# Designing a minibinder for an ACT domain-containing protein

The target is an ACT domain-containing protein from Candidatus Micrarchaeota.

Target sequence: MRELIVVAKDRVGLLAQISKILGDKNINIDSVSVETLGKDAIIHLVASRENEATKLLEDAGFKVTASDVIVLKIDDQPGELAKVALTLAEAGVNIRSVLFLRKEESKGLFAVKVNKPDKAVEILKDYL

Starting binder: DEVEKARELLERLRNSPNFDEDAEWLADFLSRVIDYVEKTGSERALTVLETVASIIRQILEEEENQ

Computed backbone of the complex, before any changes:
């Protein structure tokens, strides 16, 4: 699974424009995170039909890249995410980002990026 | 060495025959992120560096394939 990352000049209505472009083609945004660094914006998206979403945004003039993410299924109970984070930390794996995707039954699905993805997959296989 | 790779990308982008206003903004953004990494060394700064560098590599690879 891949997240899309959009970089742009920060401005009013930036996310609204992106959302409209994707929504006009019935592409769902499962998760979004916006961070700013000075006058620049970085938007992390998990969307349906990733390749089509990329093309639509690039055709609109946005700079887009994709990054692999690990999808974890974590019990929807207090402290469960902290257990996962601690397990990674004890193995020397640093978490770079976490995006909540959706709840399925009693579990939350999370898109996670780490500095050592092969190791994370090995130690977290019960959550995949 | 991530900073060194980013500086090499910055030079390649600035010397590209297709350097335009968007590329100029990306070059300036990467330059600002390099400064941020050098001053802080933070994982956040490194993550932003990798993101911007990835976009620049894509642009340069597309130029090579045309």
């Amino acid at each position: 699974m891949r997240e899309l990352i959009v970089v742009a000049k920060d401005r009013v209505g930036l996310l609204a424009q992106i959302s409209k472009i994707l929504g006009d083609k019935n592409i769902n945004i499962d998760s979004v995170s916006v961070e700013t660094l000075g006058k620049d914006a970085i938007i992390h998206l998990v969307a349906s039909r990733e390749n089509e979403a990329t093309k639509l945004l690039e055709d609109a003039g946005f700079k887009v890249t994709a990054s692999d993410v690990i999808v974890l299924k974590i019990d929807d109970q207090p402290g469960e995410l902290a257990k996962v984070a601690l397990t990674l930390a004890e193995a020397g794996v640093n978490i770079r980002s976490v995006l909540f995707l959706r709840k399925e039954e009693s579990k939350g699905l999370f898109a996670v990026k780490v500095n050592k993805p092969d190791k994370a997959v090995e130690i977290l296989k019960d959550y995949l | 060495d991530e900073v060194e790779k980013a500086r090499e990308l910055l030079e390649r982008l600035r010397n590209s025959p297709n350097f335009d206003e968007d590329a100029e903004w990306l070059a300036d953004f990467l330059s600002r992120v390099i400064d941020y990494v050098e001053k802080t060394g933070s994982e956040r700064a490194l993550t932003v560096l990798e993101t911007v560098a990835s976009i620049i590599r894509q642009i340069l690879e597309e130029e090579e394939n045309q």

All structures and outcomes here are computed predictions, not measurements, and real binding may differ.

## Helix 3 and its neighbours on helix 2

Q: Should we worry that Glu43→Leu in the binder might wreck binding?

A: No, predicted binding is about the same. The salt bridge to target Arg96 disappears and the pose shifts, bringing binder Trp25 against target Lys63, Val64 and Thr65. That bridge seems dispensable. The starting design remains the running best.

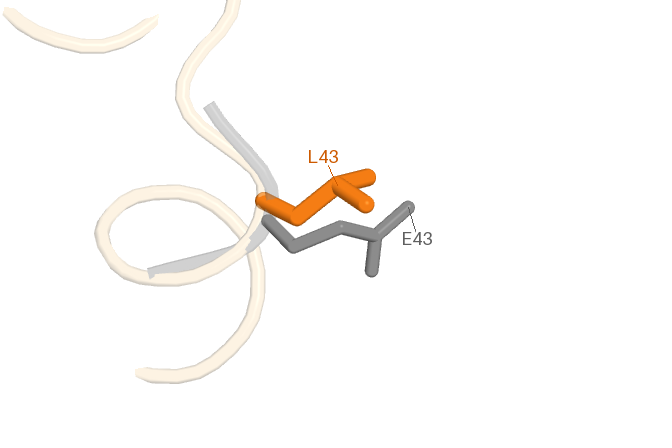
Glu43→Leu, with the old binder laid onto the new pose, shows the old side chain in gray and the new in orange, with no target residue (blue in other close-ups) near enough to draw. Only one of the repeated predictions is pictured each time, with dashes for its possible hydrogen bonds; the description keeps to bonds found in a majority of the models.

Q: With Glu50→Gly + Thr51→Leu + Ile55→Gln, is binding tightened or loosened?

A: Greatly loosened, by the look of the prediction, which finds no reliable pose. Glycine cannot keep Glu50's salt bridge to target Arg96, leucine adds bulk beside target Ile5, and glutamine puts a polar group against target Val7. Any of these could be responsible.

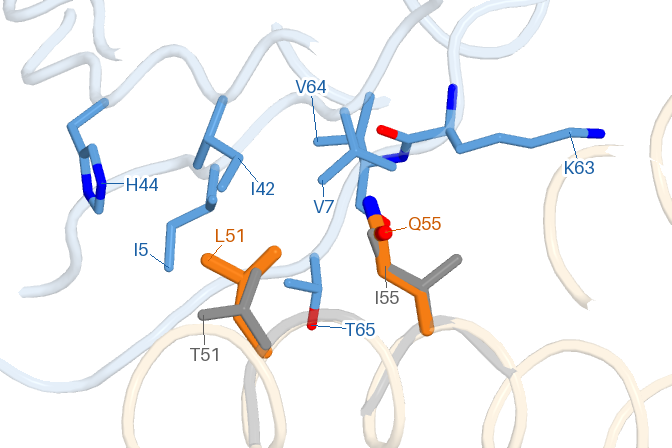
Thr51→Leu and Ile55→Gln are laid onto the earlier pose near target Ile5, Val7 and Thr65.

Q: Relative to the running best, is the Arg32→Phe + Arg44→Phe + Thr51→Trp variant a tighter or a looser binder?

A: Far looser, as modelled, with no dependable placement. The arginines pair with target Asp40 and Glu35 respectively, which phenylalanine cannot do, and tryptophan may crowd target Ile5.

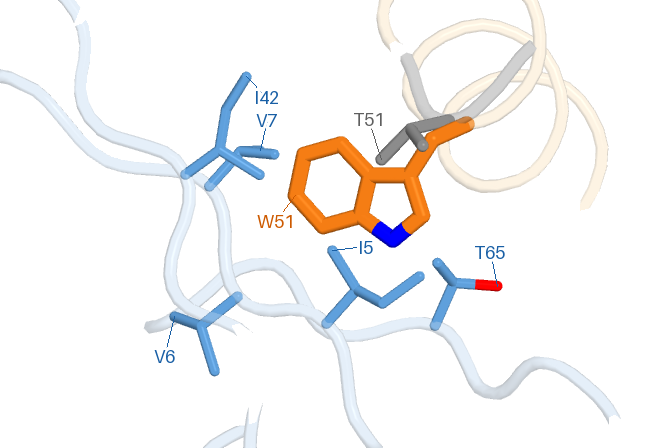
Thr51→Trp is laid onto the earlier pose near target Ile5, Val7 and Ile42.

Q: In what direction, if any, would Phe29→Tyr + Arg44→Lys + Glu50→Asn move binding?

A: Sharply downward in the prediction, leaving the pose uncertain. Tyrosine adds a hydroxyl to a ring lying against target Val7, Asp40 and Ile42. Lysine keeps Arg44's charge but offers fewer hydrogen-bonding options, and asparagine gives up the charge facing target Arg96. Their effects cannot be separated.

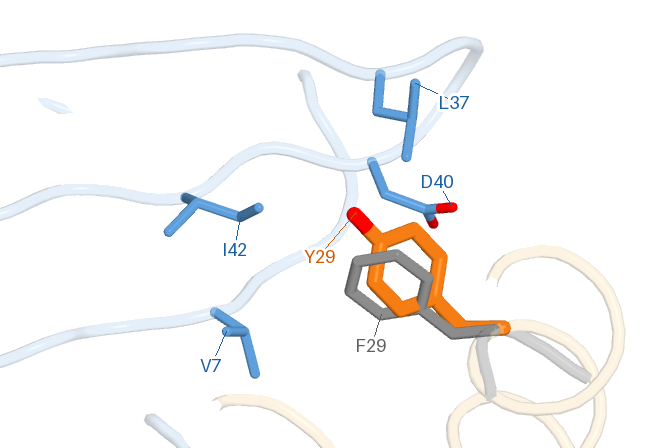
Phe29→Tyr is laid onto the earlier pose among target Val7, Leu37, Asp40 and Ile42.

Q: Say we engineer Phe29→Tyr + Tyr36→Phe + Arg44→Asn into the binder. Gain, loss, or no real change?

A: A large predicted loss, without a trustworthy pose. Phenylalanine could plausibly keep Tyr36's contact with target Leu37. Short, neutral asparagine, however, is unlikely to replace Arg44's bonds to target Glu35 and the Thr36 backbone. Tyr29 also remains a suspect.

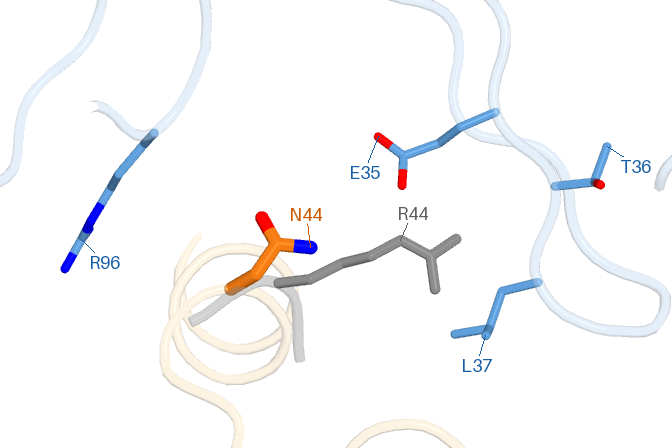
Arg44→Asn is laid onto the earlier pose near target Glu35, Thr36 and Leu37.

Q: Is there reason to fear that Phe19→Tyr + Phe29→Val + Ile55→Val would spoil binding?

A: Yes, binding is predicted to worsen greatly, and no clear pose emerges. Both valines shrink side chains that rest on target Val7, while Phe19 sits in a binder loop with no lasting target contact. The contacts do not identify a culprit.

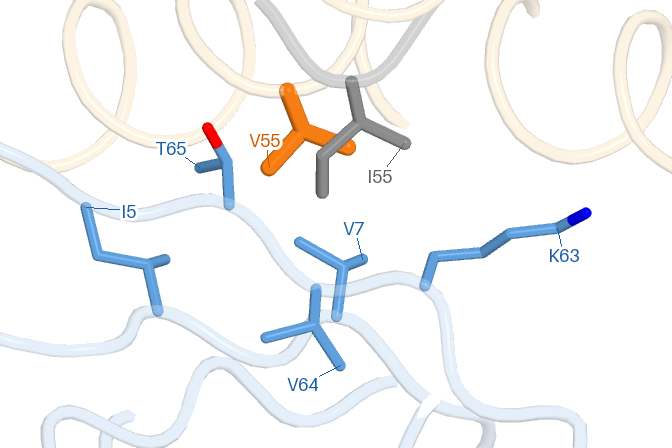
Ile55→Val is shown with target Ile5, Val7, Lys63, Val64 and Thr65.

Q: Does Glu43→Gln + Thr51→Ser + Ser54→Ala tighten or loosen binding?

A: It tightens it, according to the prediction. Gln43 trades a salt bridge for hydrogen bonds to target Asn94 and Arg96. Ser51 stays against target Ile5 and adds a hydrogen bond to target His44, while Ala54 gives up one to target Thr65. Binder Phe29 and Val33 also settle onto target Leu37. The new polar contacts may help, though no substitution is tested alone. All three are carried forward in the new running best.

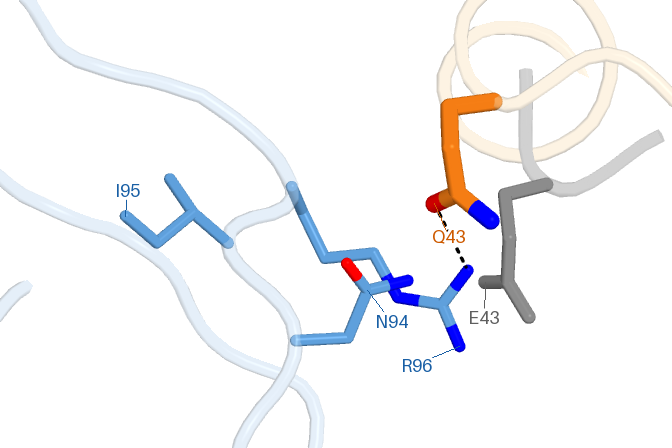
Glu43→Gln is shown with target Asn94, Ile95 and Arg96.

## The target's Glu35–Asp40 stretch and Arg96

Q: Compared with the running best, does Tyr36→Phe + Arg44→Val + Val52→Ala bind more tightly or more loosely?

A: Much more loosely, in a prediction that cannot settle on a pose. Val44 can form neither of arginine's polar links to the target. The other substitutions trim side chains that touch target Leu37 and graze target Ile42, respectively.

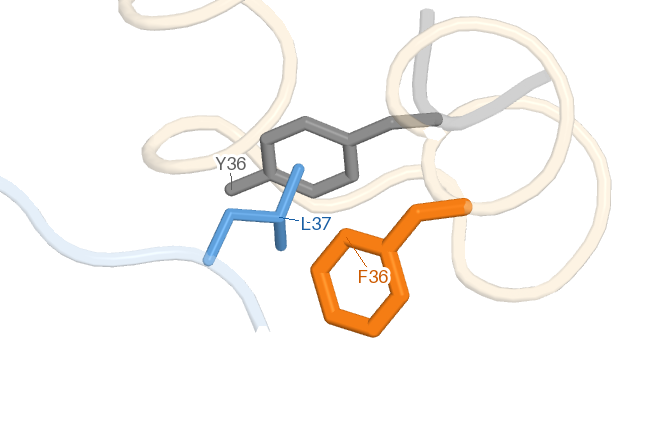
Tyr36→Phe is shown beside target Leu37.

Q: Which way, if any, would Arg44→Phe move binding?

A: Steeply downward, as computed. The ring lies against target Glu35, but the salt bridge and the hydrogen bond to the target's Thr36 backbone are gone. This lone substitution suggests that the site needs polar bonding, which mere contact cannot replace. It may also help explain the earlier variants lacking Arg44.

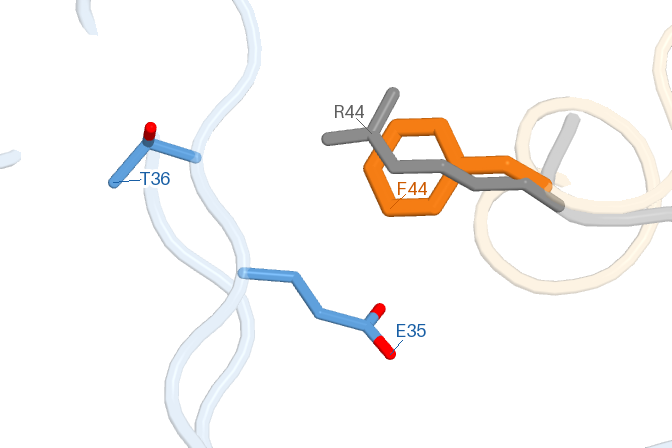
Arg44→Phe is shown with target Glu35 and Thr36.

Q: Suppose we introduce Leu26→Phe + Leu46→Tyr + Glu50→Tyr. Gain, loss, or no real change?

A: A large predicted loss, with no convincing pose. Glu50's salt bridge to target Arg96 is no longer possible. The leucines only brush target Val7 and Arg96 respectively, so larger rings might also disturb the binder's own packing. The cause is unresolved.

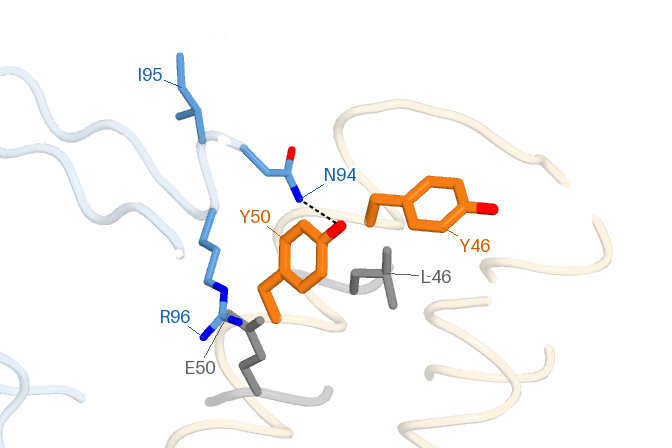
Glu50→Tyr and Leu46→Tyr are shown with target Asn94, Ile95 and Arg96.

Q: Should we worry about Arg32→Asn + Gln43→Phe + Arg44→Asp?

A: Yes, predicted binding is far weaker. Asn32 loses the salt bridge to target Asp40, and neither Phe43 nor Asp44 holds a steady target contact. Three polar attachments vanish together, and target Glu35 would probably repel the new aspartate.

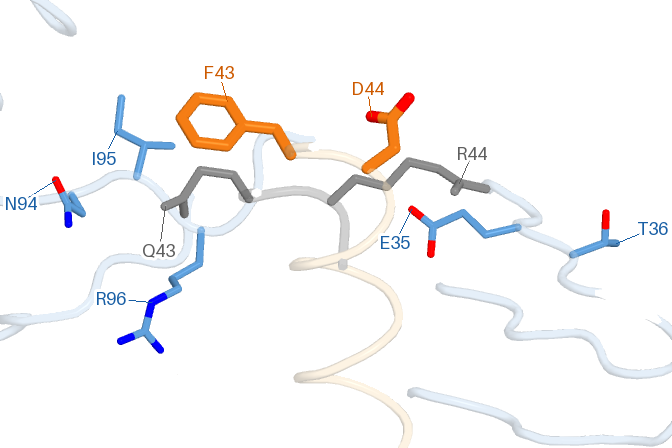
Gln43→Phe and Arg44→Asp are shown with target Glu35, Thr36, Asn94 and Arg96.

Q: With Trp25→Phe + Tyr36→His + Arg44→Lys, is binding tightened or loosened?

A: Heavily loosened, the prediction suggests, and the pose is undetermined. Phenylalanine lacks the ring NH that lets Trp25 hydrogen-bond to target Asp40, and histidine offers target Leu37 a smaller, more polar surface. Positive charge at binder position 44 is again not enough to preserve the complex, though lysine's own effect is unknown.

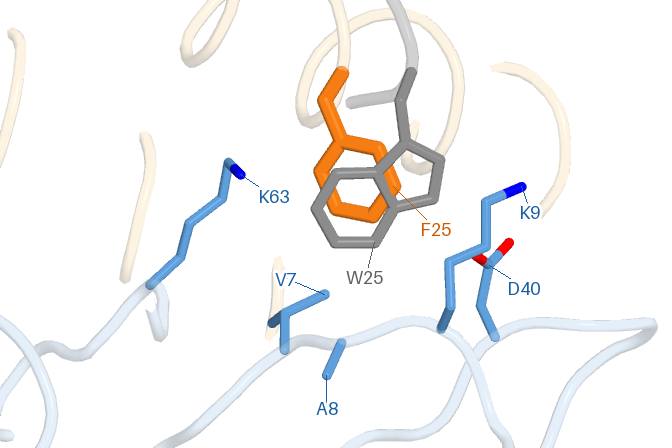
Trp25→Phe is shown with target Val7, Ala8, Lys9 and Asp40.

## The face around target Ile5, Val7 and Ile42

Q: Is the Gln43→Ser + Thr47→Gln + Val52→Trp variant tighter or looser than the running best?

A: Far looser, as predicted. Ser43 loses the hydrogen bonds to target Asn94 and Arg96, and Gln47 loses threonine's bond to the target's Arg96 backbone. Trp52 reaches target Ile5, Val7 and Thr65, but the pose shifts and binder Asp22 parts from target Lys63. The big ring may be displacing the binder.

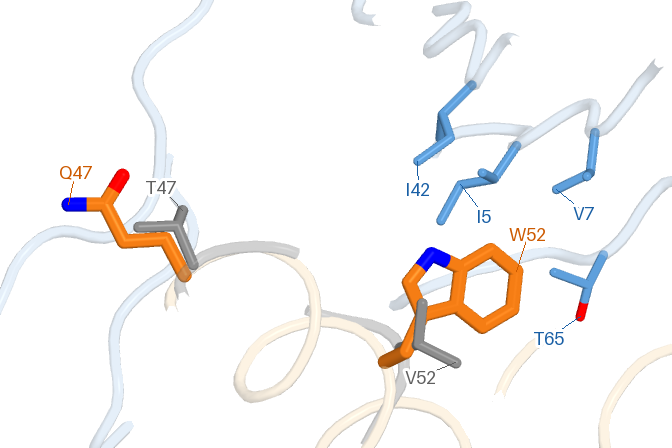
Val52→Trp and Thr47→Gln are shown near target Ile5, Val7, Ile42 and Thr65, with the old binder laid onto the new pose.

Q: In what direction, if any, would Gln43→Leu + Glu50→Met + Ala54→Val move binding?

A: Far downward in the prediction, with no credible pose. Two polar partners of target Arg96 become nonpolar, and valine adds bulk beside target Thr65. Leu43 was tolerated in the starting design, so suspicion leans toward the other substitutions or the combination.

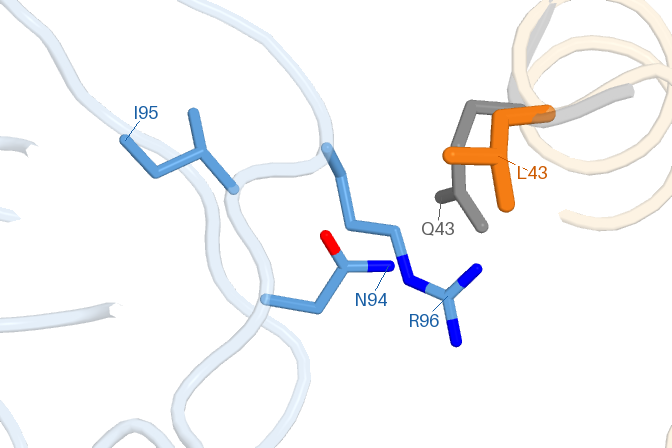
Gln43→Leu is laid onto the earlier pose near target Asn94, Ile95 and Arg96.

Q: Say we engineer in Phe29→Val alone. Gain, loss, or no real change?

A: A predicted gain. Phenylalanine touches target Val7, Leu37, Asp40 and Ile42, whereas valine keeps only Asp40. Binder Val48 newly meets target Glu35. The contacts do not readily explain the gain, though a smaller side chain may let the helices seat better. Val29 joins the running best, so its earlier poor showing probably reflects its companion substitutions or that background.

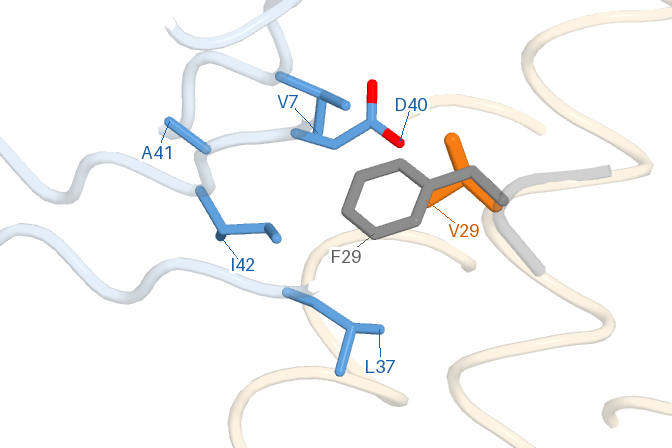
Phe29→Val is shown with target Val7, Leu37, Asp40 and Ile42.

Q: Need we fear that Trp25→Phe + Arg32→Asn + Glu50→Met would damage binding?

A: Yes, it is expected to weaken greatly. Phe25 still covers target Val7, Ala8 and Lys9, but target Asp40 loses both its hydrogen bond from Trp25 and its salt bridge from Arg32. Met50 lets go of target Arg96. With the ring's packing largely intact, the missing polar bonds are the likely cause.

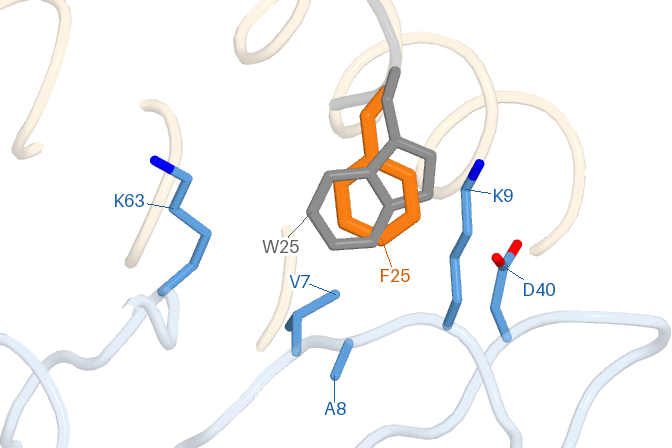
Trp25→Phe is shown with target Val7, Ala8, Lys9, Asp40 and Lys63.

Q: Does Leu46→Tyr + Val48→Ile + Ile55→Val tighten or loosen binding?

A: It tightens it, by the look of the model. Tyr46 still rests on target Arg96, and Ile48 on target Glu35 and Ile42. Val55 keeps target Ile5, Val7 and Lys63 but releases Val64 and Thr65. Elsewhere, binder Arg44 regains its hydrogen bond to the target's Thr36 backbone and binder Ile59 meets target Lys63, although binder Gln58 loses its hydrogen bonds. A better overall fit is plausible, with no single substitution credited. All three enter the running best.

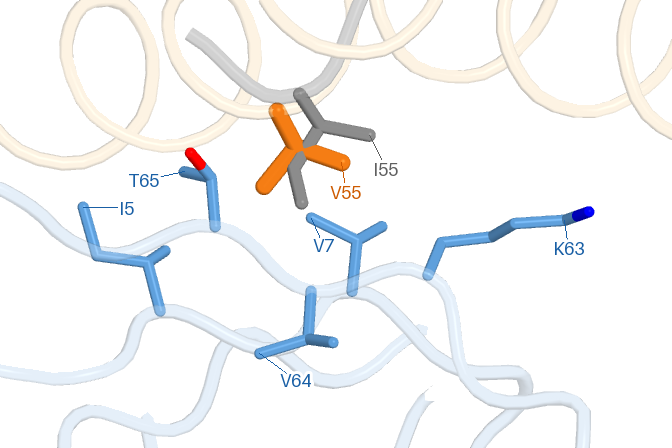
Ile55→Val is shown with target Ile5, Val7, Lys63, Val64 and Thr65.

Q: Relative to the running best, is the Gln43→Glu variant tighter or looser?

A: Neither; predicted affinity is about the same. Glutamate keeps the hydrogen bond to target Asn94 and replaces the one to Arg96 with a salt bridge. The two side chains appear interchangeable here, and Gln43 stays.

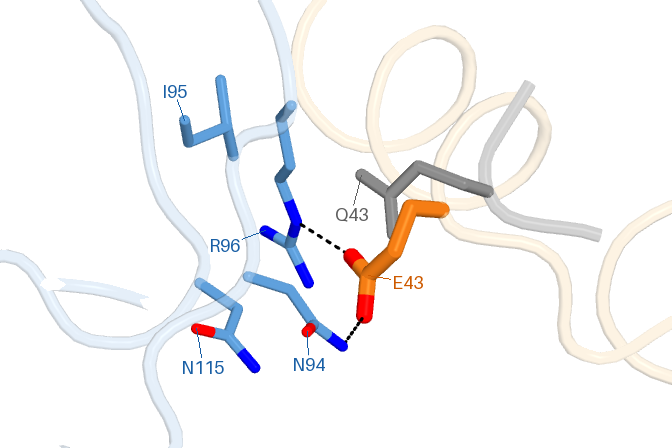
Gln43→Glu is shown with target Asn94, Ile95, Arg96 and Asn115.

## The whole interface

The best design carries Phe29→Val + Glu43→Gln + Leu46→Tyr + Val48→Ile + Thr51→Ser + Ser54→Ala + Ile55→Val. It is predicted to bind far better than the start, with a confidently modelled interface.

Final binder: DEVEKARELLERLRNSPNFDEDAEWLADVLSRVIDYVEKTGSQRAYTILESVAAVIRQILEEEENQ

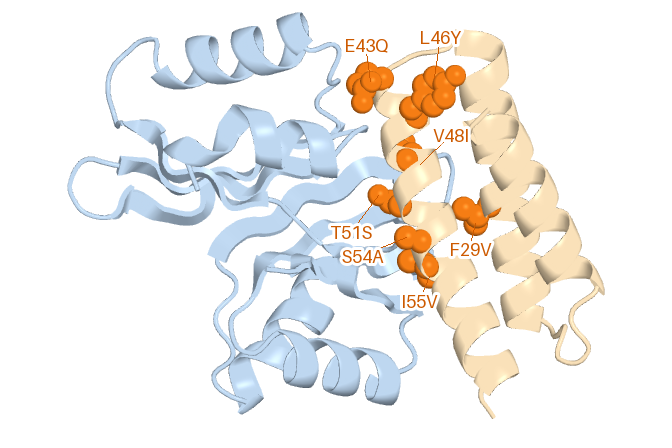
The final complex shows the target in pale blue, the binder in pale orange and the substituted side chains as orange spheres.

The predictions favor a binder that meets the target's strands with modest side chains and secures them with polar bonds. Arg44, engaging target Glu35 and the Thr36 backbone, has the clearest support: every variant replacing it fares far worse. Trp25 and Arg32, both bonded to target Asp40, also look worth keeping, as does Glu50, although all three are changed only in combinations and Glu50 has no steady target contact in the final model.

Near target Ile5, Val7, Ile42 and His44, the favored set is Ile48, Ser51, Val52 and Val55, with valine preferred to phenylalanine at nearby binder position 29. Tyr46 and Thr47 meet target Arg96, while binder position 43 accepts glutamine or glutamate.

The predictions argue against stripping away the partners of target Glu35 and Asp40 and, more tentatively, against tryptophan at binder positions 51 and 52. A side chain that touches more of this target does not necessarily improve predicted binding.